Minibinder mutations against a Rieske iron-sulfur subunit

The target is the Rieske iron-sulfur subunit of the cytochrome bc1 complex from Nocardiopsaceae, or possibly one domain of it.

Target sequence: MSRRRLLGTAGAAAAVTAVSACGEPPSPQEVRRGHVVGQTTDVPEGGGKVFSHSKLVVTQPEEGEYKAFSAACTHGGCTVQEVDGEVIRCLCHGSEFDMVSGEPLAGPAKEPLAPFTVTIDGTDIILD

Starting binder, 86 residues: GILEIVIRIIKEITRKIVDRKYQKMLKRYRRLRKQGREQQARREYRRKAMMIRMIRRKIRILMKTSKNPAILIILVRKYIKALLAL

Predicted complex (target, then binder):
């Protein structure tokens, strides 16, 4: 299967006009107000999703209740990898953070994940 | 319909109770950590969070499976009382 678009070569000719359009995903410090972080359909009820491009983790502890945090682990700056068992897990050194509050509940991290506020517009998760 | 209205009310009441409980849990958690009692803070927070989660799961199942709004209210009432008692 293609790793990147096979039409990337043909699309590369068209992409000459959009050569700067493809940037890196924003970090939490670079995220702009109004940015669409992702879709609610990607965030399991009772769980969550790490949106690596936005460097945010969004949780849904109950249907329709969303919480958002920086995905930057407060122990060593690793990006948290998953939401499992109702905790946000950083596998670098075993820190775990509560999916409701972001507080560190296991491992070496001492500070909570930085909180963010999101607004739901249809299925869009929008960073405030 | 009436069932959808009842479900919306149950969700709102539950959310408000749970939000207040988490505010109190976080205040106690941070106080215990300032006292150097981090392991106790983590255990107490996790335990109460787990109890809230289990009760909300029960309410969620009732809301998803009930077809009669009056029966739903009757069945959910005990779980709302359990949340308040935490």
């Amino acid at each position: 299967m293609s790793r990147r678009r096979l039409l990337g070569t043909a699309g590369a000719a068209a992409a000459v006009t959009a050569v700067s359009a493809c940037g890196e995903p924003p970090s939490p410090q670079e995220v702009r107000r109004g940015h669409v972080v992702g879709q609610t359909t990607d965030v399991p009820e009772g769980g969550g999703k790490v949106f690596s491009h936005s460097k945010l983790v969004v949780t849904q502890p109950e249907e329709g209740e969303y919480k958002a945090f920086s995905a930057a682990c407060t122990h060593g700056g690793c990006t948290v990898q998953e939401v499992d068992g109702e905790v946000i897990r950083c596998l670098c050194h075993g820190s775990e953070f509560d999916m409701v509050s972001g507080e560190p509940l296991a491992g070496p991290a001492k500070e909570p994940l930085a909180p963010f506020t999101v607004t739901i517009d249809g299925t869009d998760i929008i960073l405030d | 319909g009436i069932l959808e209205i009842v479900i919306r009310i149950i969700k709102e009441i539950t959310r408000k109770i749970v939000d207040r409980k988490y505010q109190k849990m976080l205040k106690r958690y941070r106080r215990l950590r300032k006292q150097g009692r981090e392991q106790q803070a983590r255990r107490e927070y996790r335990r109460k969070a787990m109890m809230i989660r289990m009760i909300r799961r029960k309410i969620r199942i009732l809301m998803k499976t009930s077809k009669n709004p009056a029966i739903l209210i009757i069945l959910v009432r005990k779980y709302i009382k359990a949340l308040l008692a935490l």

The target site consists mostly of loops, including acidic Glu62, Glu65 and Glu86 and a stretch from Val100 to Pro112, with Lys67 and Asp98 on strands. The binder faces it with two helices. All structures and outcomes here come from computation, not from experiment. Each design mutates the baseline, meaning the best binder so far.

1. What does Tyr22Val do in helix 1, where the tyrosine rests against target Val100? The design underperforms the baseline in silico. No reliable binding arrangement emerges, but valine may be too short to reach Val100.

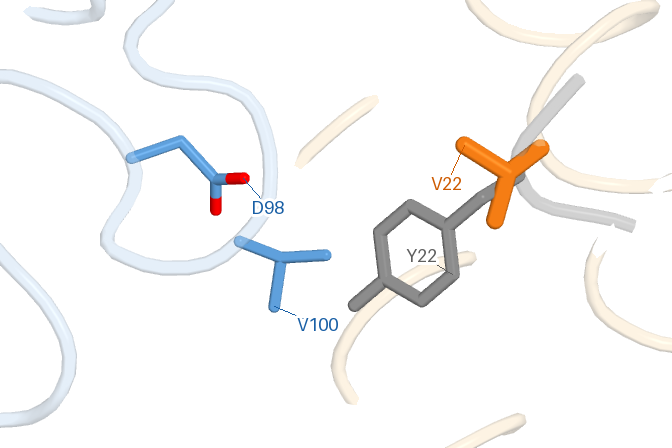
Tyr22Val near target Asp98 and Val100, with the old side chain gray, the new one orange and target residues blue. These views use one predicted model apiece and draw its polar contacts as dashes; the text goes by what most predictions agree on, which may be fewer bonds.

2. How does Arg56Lys fare in helix 2, where arginine forms salt bridges with target Glu62 and Glu65? It is inferior by the score, and its placement is uncertain. Lysine keeps the charge, so arginine's reach or broad hydrogen-bonding tip probably matters.

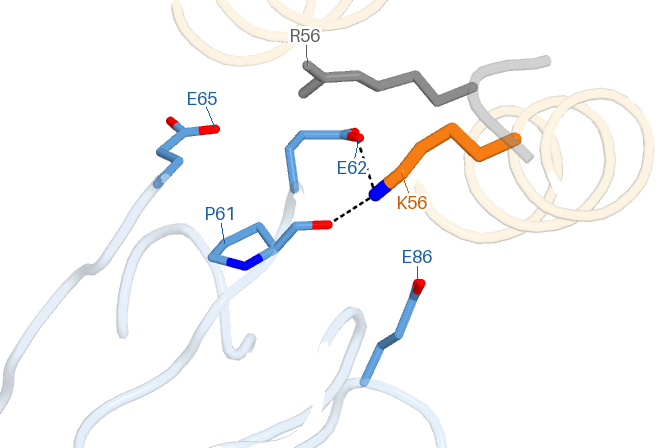
Arg56Lys near target Pro61, Glu62, Glu65 and Glu86.

3. What follows from Arg30Leu, which replaces a helix 1 residue salt-bridged to target Glu103? The design is far inferior by the score. It yields no dependable complex, plausibly because leucine cannot pair with the carboxylate.

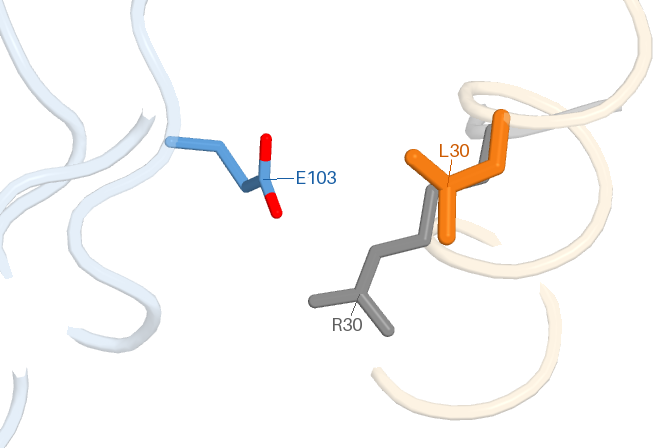
Arg30Leu beside target Glu103.

4. In helix 1, Asp19 has no steady partner, while Tyr29 touches target Glu103 and hydrogen-bonds to the Pro104 backbone. What do Asp19Arg and Tyr29His do together? They underperform in silico. Without a trustworthy structure, contacts cannot explain the result, and neither mutation can be singled out.

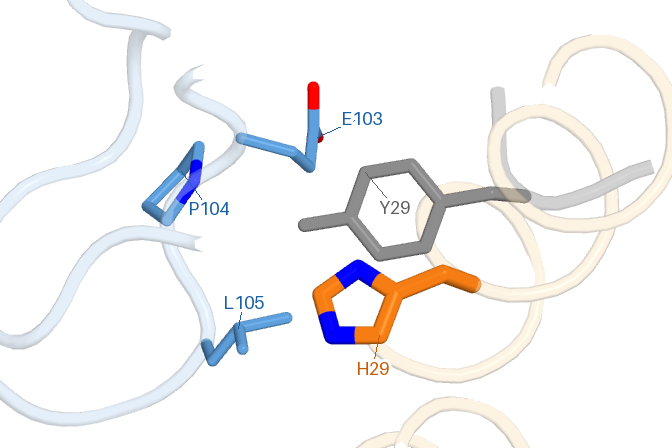
Tyr29His near target Glu103, Pro104 and Leu105.

5. Leu26 in helix 1 lies against target Ser101 and Glu103, and Arg60 in helix 2 pairs with target Glu45 and Glu62. How do Leu26Pro and Arg60Ile fare? By the score they are far inferior, with no clear docking position. Proline may disrupt the helix, while isoleucine cannot form salt bridges.

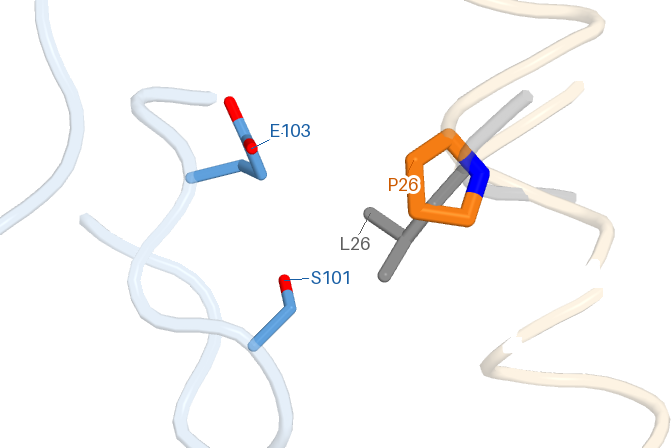
Leu26Pro, overlaid on the earlier pose, near target Ser101 and Glu103.

6. Arg46 in helix 2 pairs with target Glu96, touches target Leu105 and hydrogen-bonds to its backbone. What does Arg46Ile do? It underperforms in silico and cannot be placed reliably. Isoleucine's inability to make those polar contacts is a likely reason.

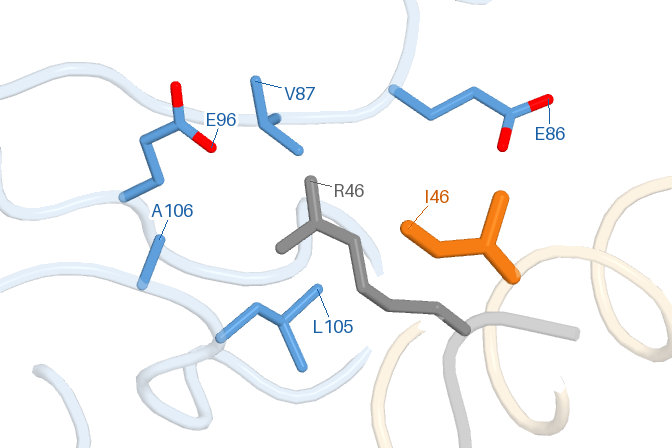
Arg46Ile near target Glu86, Val87, Glu96, Leu105 and Ala106.

7. What happens when Leu26Ala shortens the side chain lying against target Ser101 and Glu103? The design is superior by the score and becomes the baseline. Ala26 still touches Glu103. Binder Asp19 gains a salt bridge to target Lys67, while binder Arg42 loses its hydrogen bond to the target Ala109 backbone. Small, helix-favoring alanine may fit this polar surface more easily.

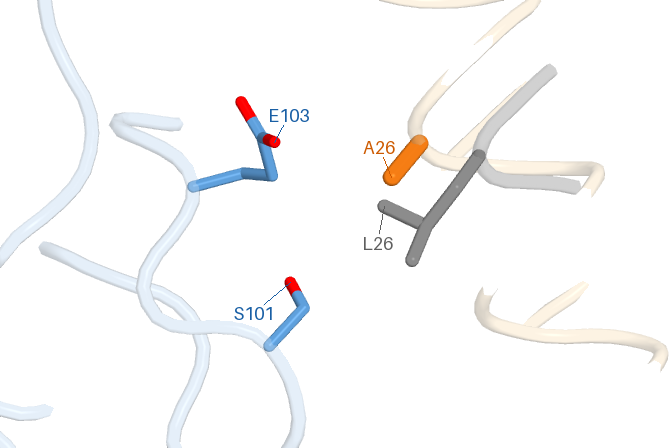
Leu26Ala beside target Ser101 and Glu103.

8. Binder Tyr22 meets target Val100, while Arg42 in helix 2 lies along target Leu105 and Ala106 and hydrogen-bonds to the Gly107 backbone. What comes of Tyr22Asn with Arg42Trp? The pair underperforms by a wide margin in silico. The complex is uncertain, and lost aromatic packing, tryptophan's bulk or both could be responsible.

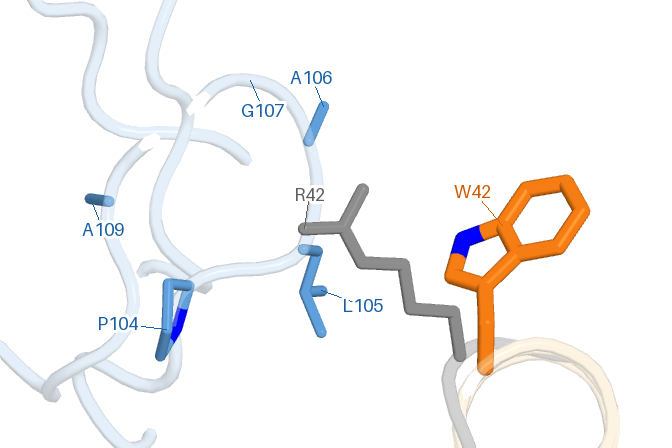
Arg42Trp, overlaid on the earlier pose, near target Pro104, Leu105, Ala106, Gly107 and Ala109.

9. How does Arg46Phe fare, given that this arginine hydrogen-bonds to the target Leu105 backbone? It is far inferior by the score. Phenylalanine only grazes Leu105, and binder Arg42 loses its packing there too. A rigid ring seems to suit this loop less than a flexible polar chain.

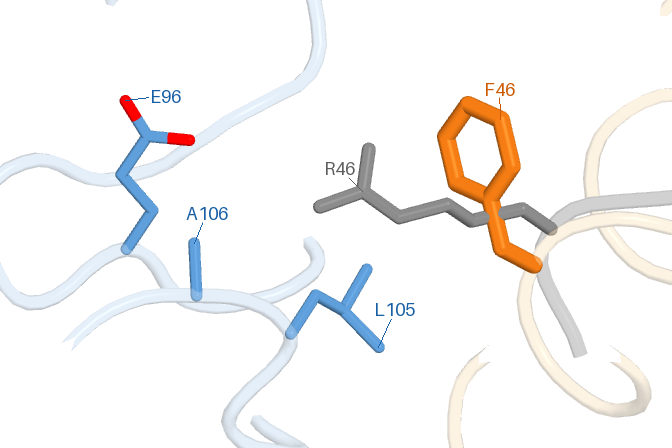
Arg46Phe near target Glu96, Leu105 and Ala106.

10. Binder Tyr29 now touches target Glu103, Pro104 and Leu105 and hydrogen-bonds to the Pro104 backbone. What does Tyr29His do alone? It outperforms the baseline in silico and is kept. Histidine retains the backbone bond and adds a hydrogen bond to Glu103, which its compact polar ring probably suits. Binder Arg33 gains contacts with target Glu103 and Pro104, and binder Arg42 regains its Ala109 bond. Design 4 may have differed because it carried Asp19Arg or still had Leu26.

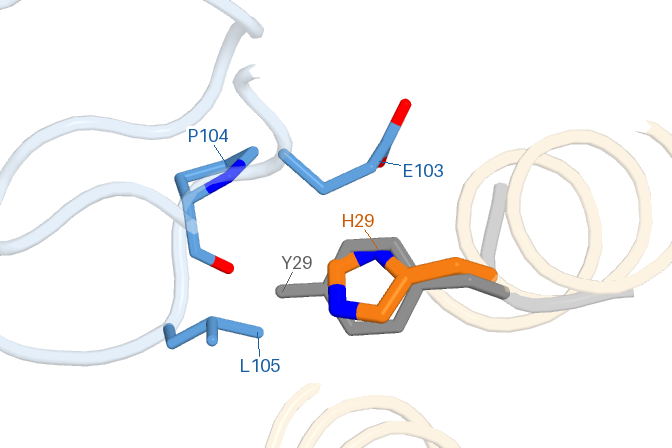
Tyr29His beside target Glu103, Pro104 and Leu105.

11. Tyr45 in helix 2 hydrogen-bonds to target Asp98 and Ser101 and touches Glu103 and Leu105, while binder Arg56 pairs with target Glu62 and Glu65. What do Tyr45Arg and Arg56Gln do? The design is far inferior by the score. The binder sits differently, with Arg45 pairing with Asp98 and touching Leu105, and Gln56 lacking a steady partner. The new salt bridge apparently cannot offset the combined losses.

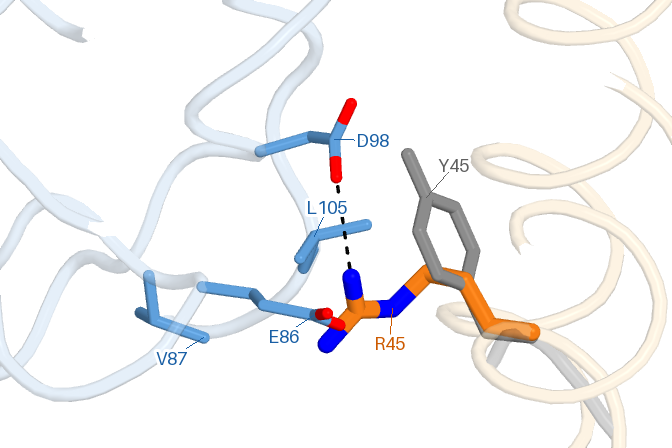
Tyr45Arg, with the old binder overlaid on the new pose, near target Glu86, Val87, Asp98 and Leu105.

12. What about Arg46Trp, where arginine now rests on target Leu105? In silico, it underperforms. Tryptophan still touches Leu105, but binder His29 loses its bond to the target Pro104 backbone, and binder Asp19 approaches the like-charged target Glu65. The large ring may nudge the interface out of register.

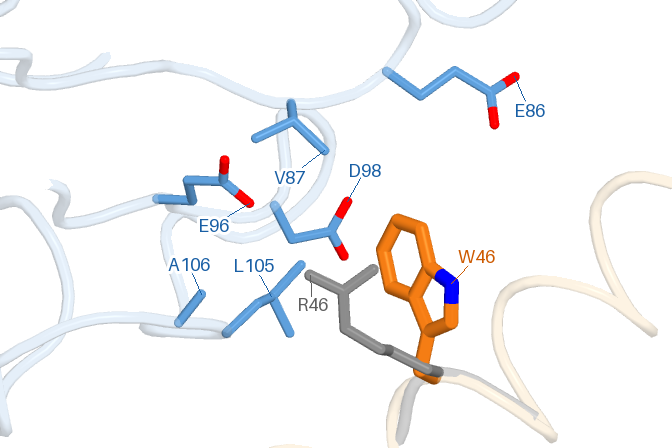
Arg46Trp near target Glu86, Val87, Glu96, Asp98, Leu105 and Ala106.

13. Arg33 in helix 1 pairs with target Glu103, touches Pro104 and hydrogen-bonds to the Lys110 backbone, while Glu38 in helix 2 forms a salt bridge with that lysine. How do Arg33Met and Glu38Gln fare? Together they are superior by the score, and both enter the baseline. Met33 lies against Lys110, Gln38 brushes target Gly107 and Lys110, and binder Arg42 gains a bond to the Pro104 backbone. Nonpolar packing and backbone bonding may outweigh the lost salt bridges, though neither mutation is tested alone.

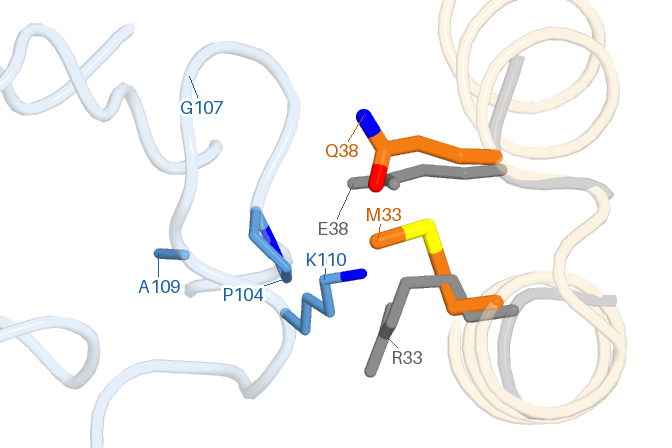
Arg33Met and Glu38Gln, with the old binder overlaid on the new pose, near target Pro104, Gly107, Ala109 and Lys110.

14. Binder Arg42 now hydrogen-bonds to the target backbone at Pro104, Gly107 and Ala109 and lies along Leu105 and Ala106. What does Arg42Gln do? It underperforms heavily in silico. Glutamine keeps only the Leu105 contact, and binder His29 loses its bond to target Glu103. The shorter amide probably cannot span the loop's carbonyls.

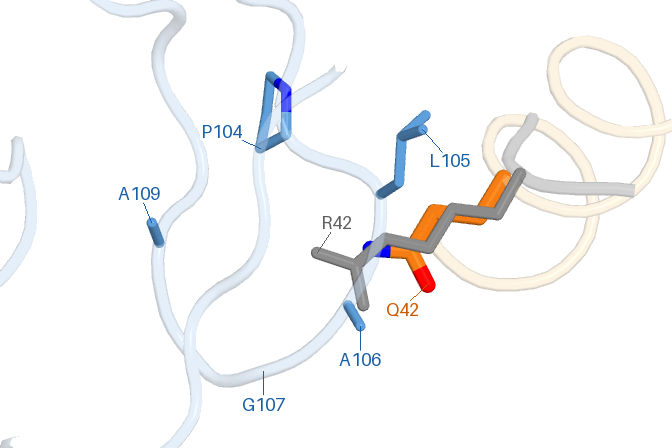
Arg42Gln near target Pro104, Leu105, Ala106, Gly107 and Ala109.

15. Binder Arg30 touches target Glu103, and Arg53 in helix 2 touches target Glu86. What follows from Arg30Leu with Arg53Lys? The result is inferior by the score. The binder shifts, putting Leu30 against target Pro104, Leu105 and Ala106, while Lys53 forms a salt bridge with Glu86. These contacts may come at the expense of the overall fit.

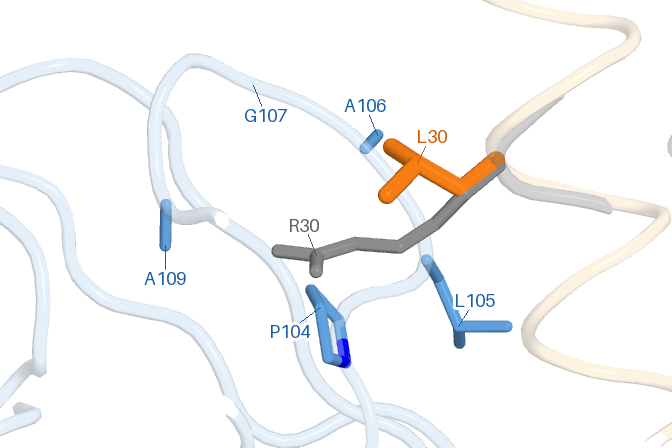
Arg30Leu, with the old binder overlaid on the new pose, near target Pro104, Leu105, Ala106, Gly107 and Ala109.

16. How does Arg42Met fare, replacing the arginine bonded to the target loop's backbone? It underperforms in silico. Methionine preserves packing against target Leu105 and Ala106, but the backbone bonds vanish, as does binder His29's bond to target Glu103. Length and flexibility alone seem insufficient.

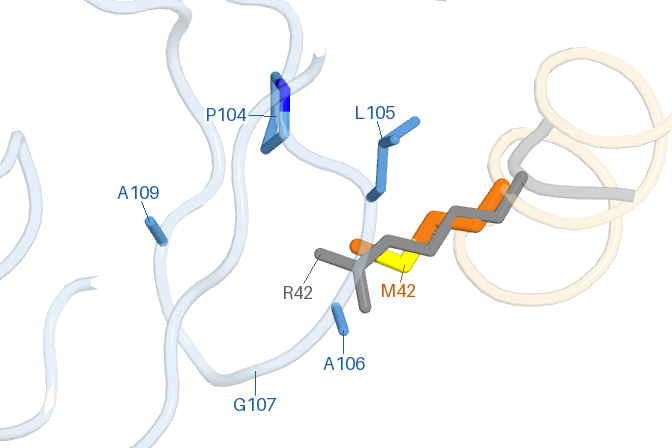
Arg42Met near target Pro104, Leu105, Ala106, Gly107 and Ala109.

17. What do Tyr22Ala and Arg30His do, where the old residues touch target Val100 and Glu103 respectively? By the score, the design is far inferior. Ala22 has no lasting contact, His30 only skims target Glu111, and binder Arg42 loses its bond to target Pro104. Either shortening could loosen helix 1's hold.

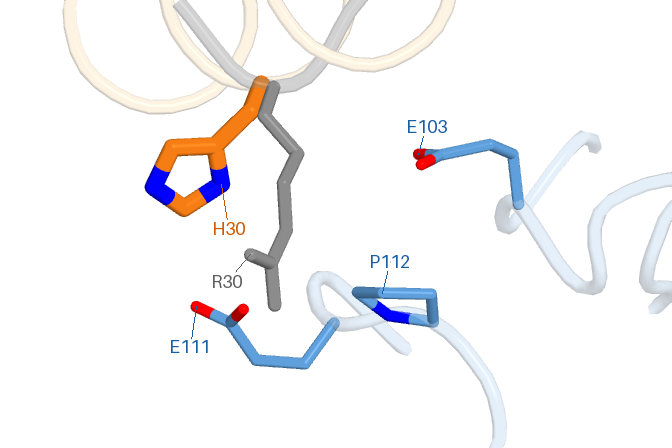
Arg30His near target Glu103, Glu111 and Pro112.

18. Lys27 in helix 1 has no steady target partner, whereas binder Arg42 bonds to the target loop's backbone. What comes of Lys27Val with Arg42Leu? They underperform in silico. Leu42 touches only target Leu105, binder His29 loses its Glu103 bond and Pro104 packing, and binder Met33 leaves target Lys110. The missing arginine is the likelier cause, though this pair does not isolate it.

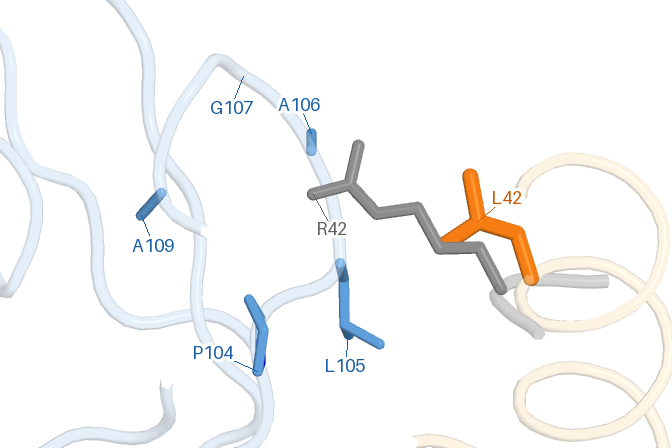
Arg42Leu near target Pro104, Leu105, Ala106, Gly107 and Ala109.

19. How do Arg42Phe and Arg53Leu fare, replacing arginines that meet the target loop's backbone and target Glu86 respectively? The design is inferior by the score. Phe42 covers target Pro104 through Gly107, Leu53 touches Glu86, and binder Arg46 pairs with target Glu96. However, binder His29 and Tyr45 lose their respective bonds to target Glu103 and Asp98. Broader packing apparently does not replace the missing hydrogen bonds.

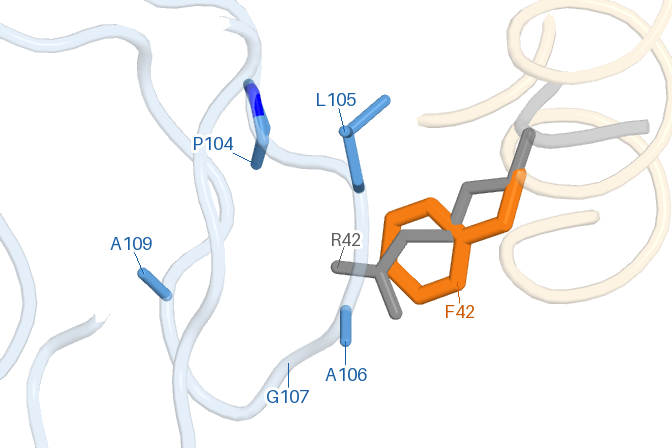
Arg42Phe near target Pro104, Leu105, Ala106, Gly107 and Ala109.

The best overall is design 13, which carries Leu26Ala, Tyr29His, Arg33Met and Glu38Gln. It is far superior to the start by the score, and its interface is predicted with confidence.

Final sequence: GILEIVIRIIKEITRKIVDRKYQKMAKRHRRLMKQGRQQQARREYRRKAMMIRMIRRKIRILMKTSKNPAILIILVRKYIKALLAL

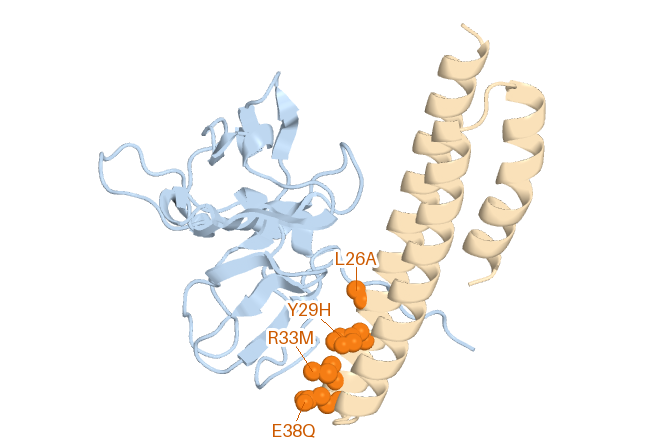
The final complex, with the target pale blue, the binder pale orange and side chains that differ from the start as orange spheres.

The predictions favor a binder that hydrogen-bonds to the target loop from Glu103 to Lys110. Binder Arg42 is central, reaching the backbone at Pro104, Gly107 and Ala109, and every design replacing it underperforms. In helix 1, they favor aromatic Tyr22 against target Val100, small Ala26, polar His29 and long Arg30 around target Glu103, and Met33 against target Lys110, tested only alongside binder Gln38.

In helix 2, the favored arrangement has flexible Arg46 at target Leu105 and Arg56 at target Glu62 and Glu65, where even lysine falls short. Binder Tyr45, bonded to target Asp98 and Ser101, and binder Arg53 and Arg60, facing target glutamates, also remain, though their evidence comes only from paired mutations. The predictions argue against branched or aromatic replacements at binder position 46, shortening positions 22 or 30, trading backbone hydrogen bonds at position 42 for nonpolar packing and, probably, placing proline within helix 1.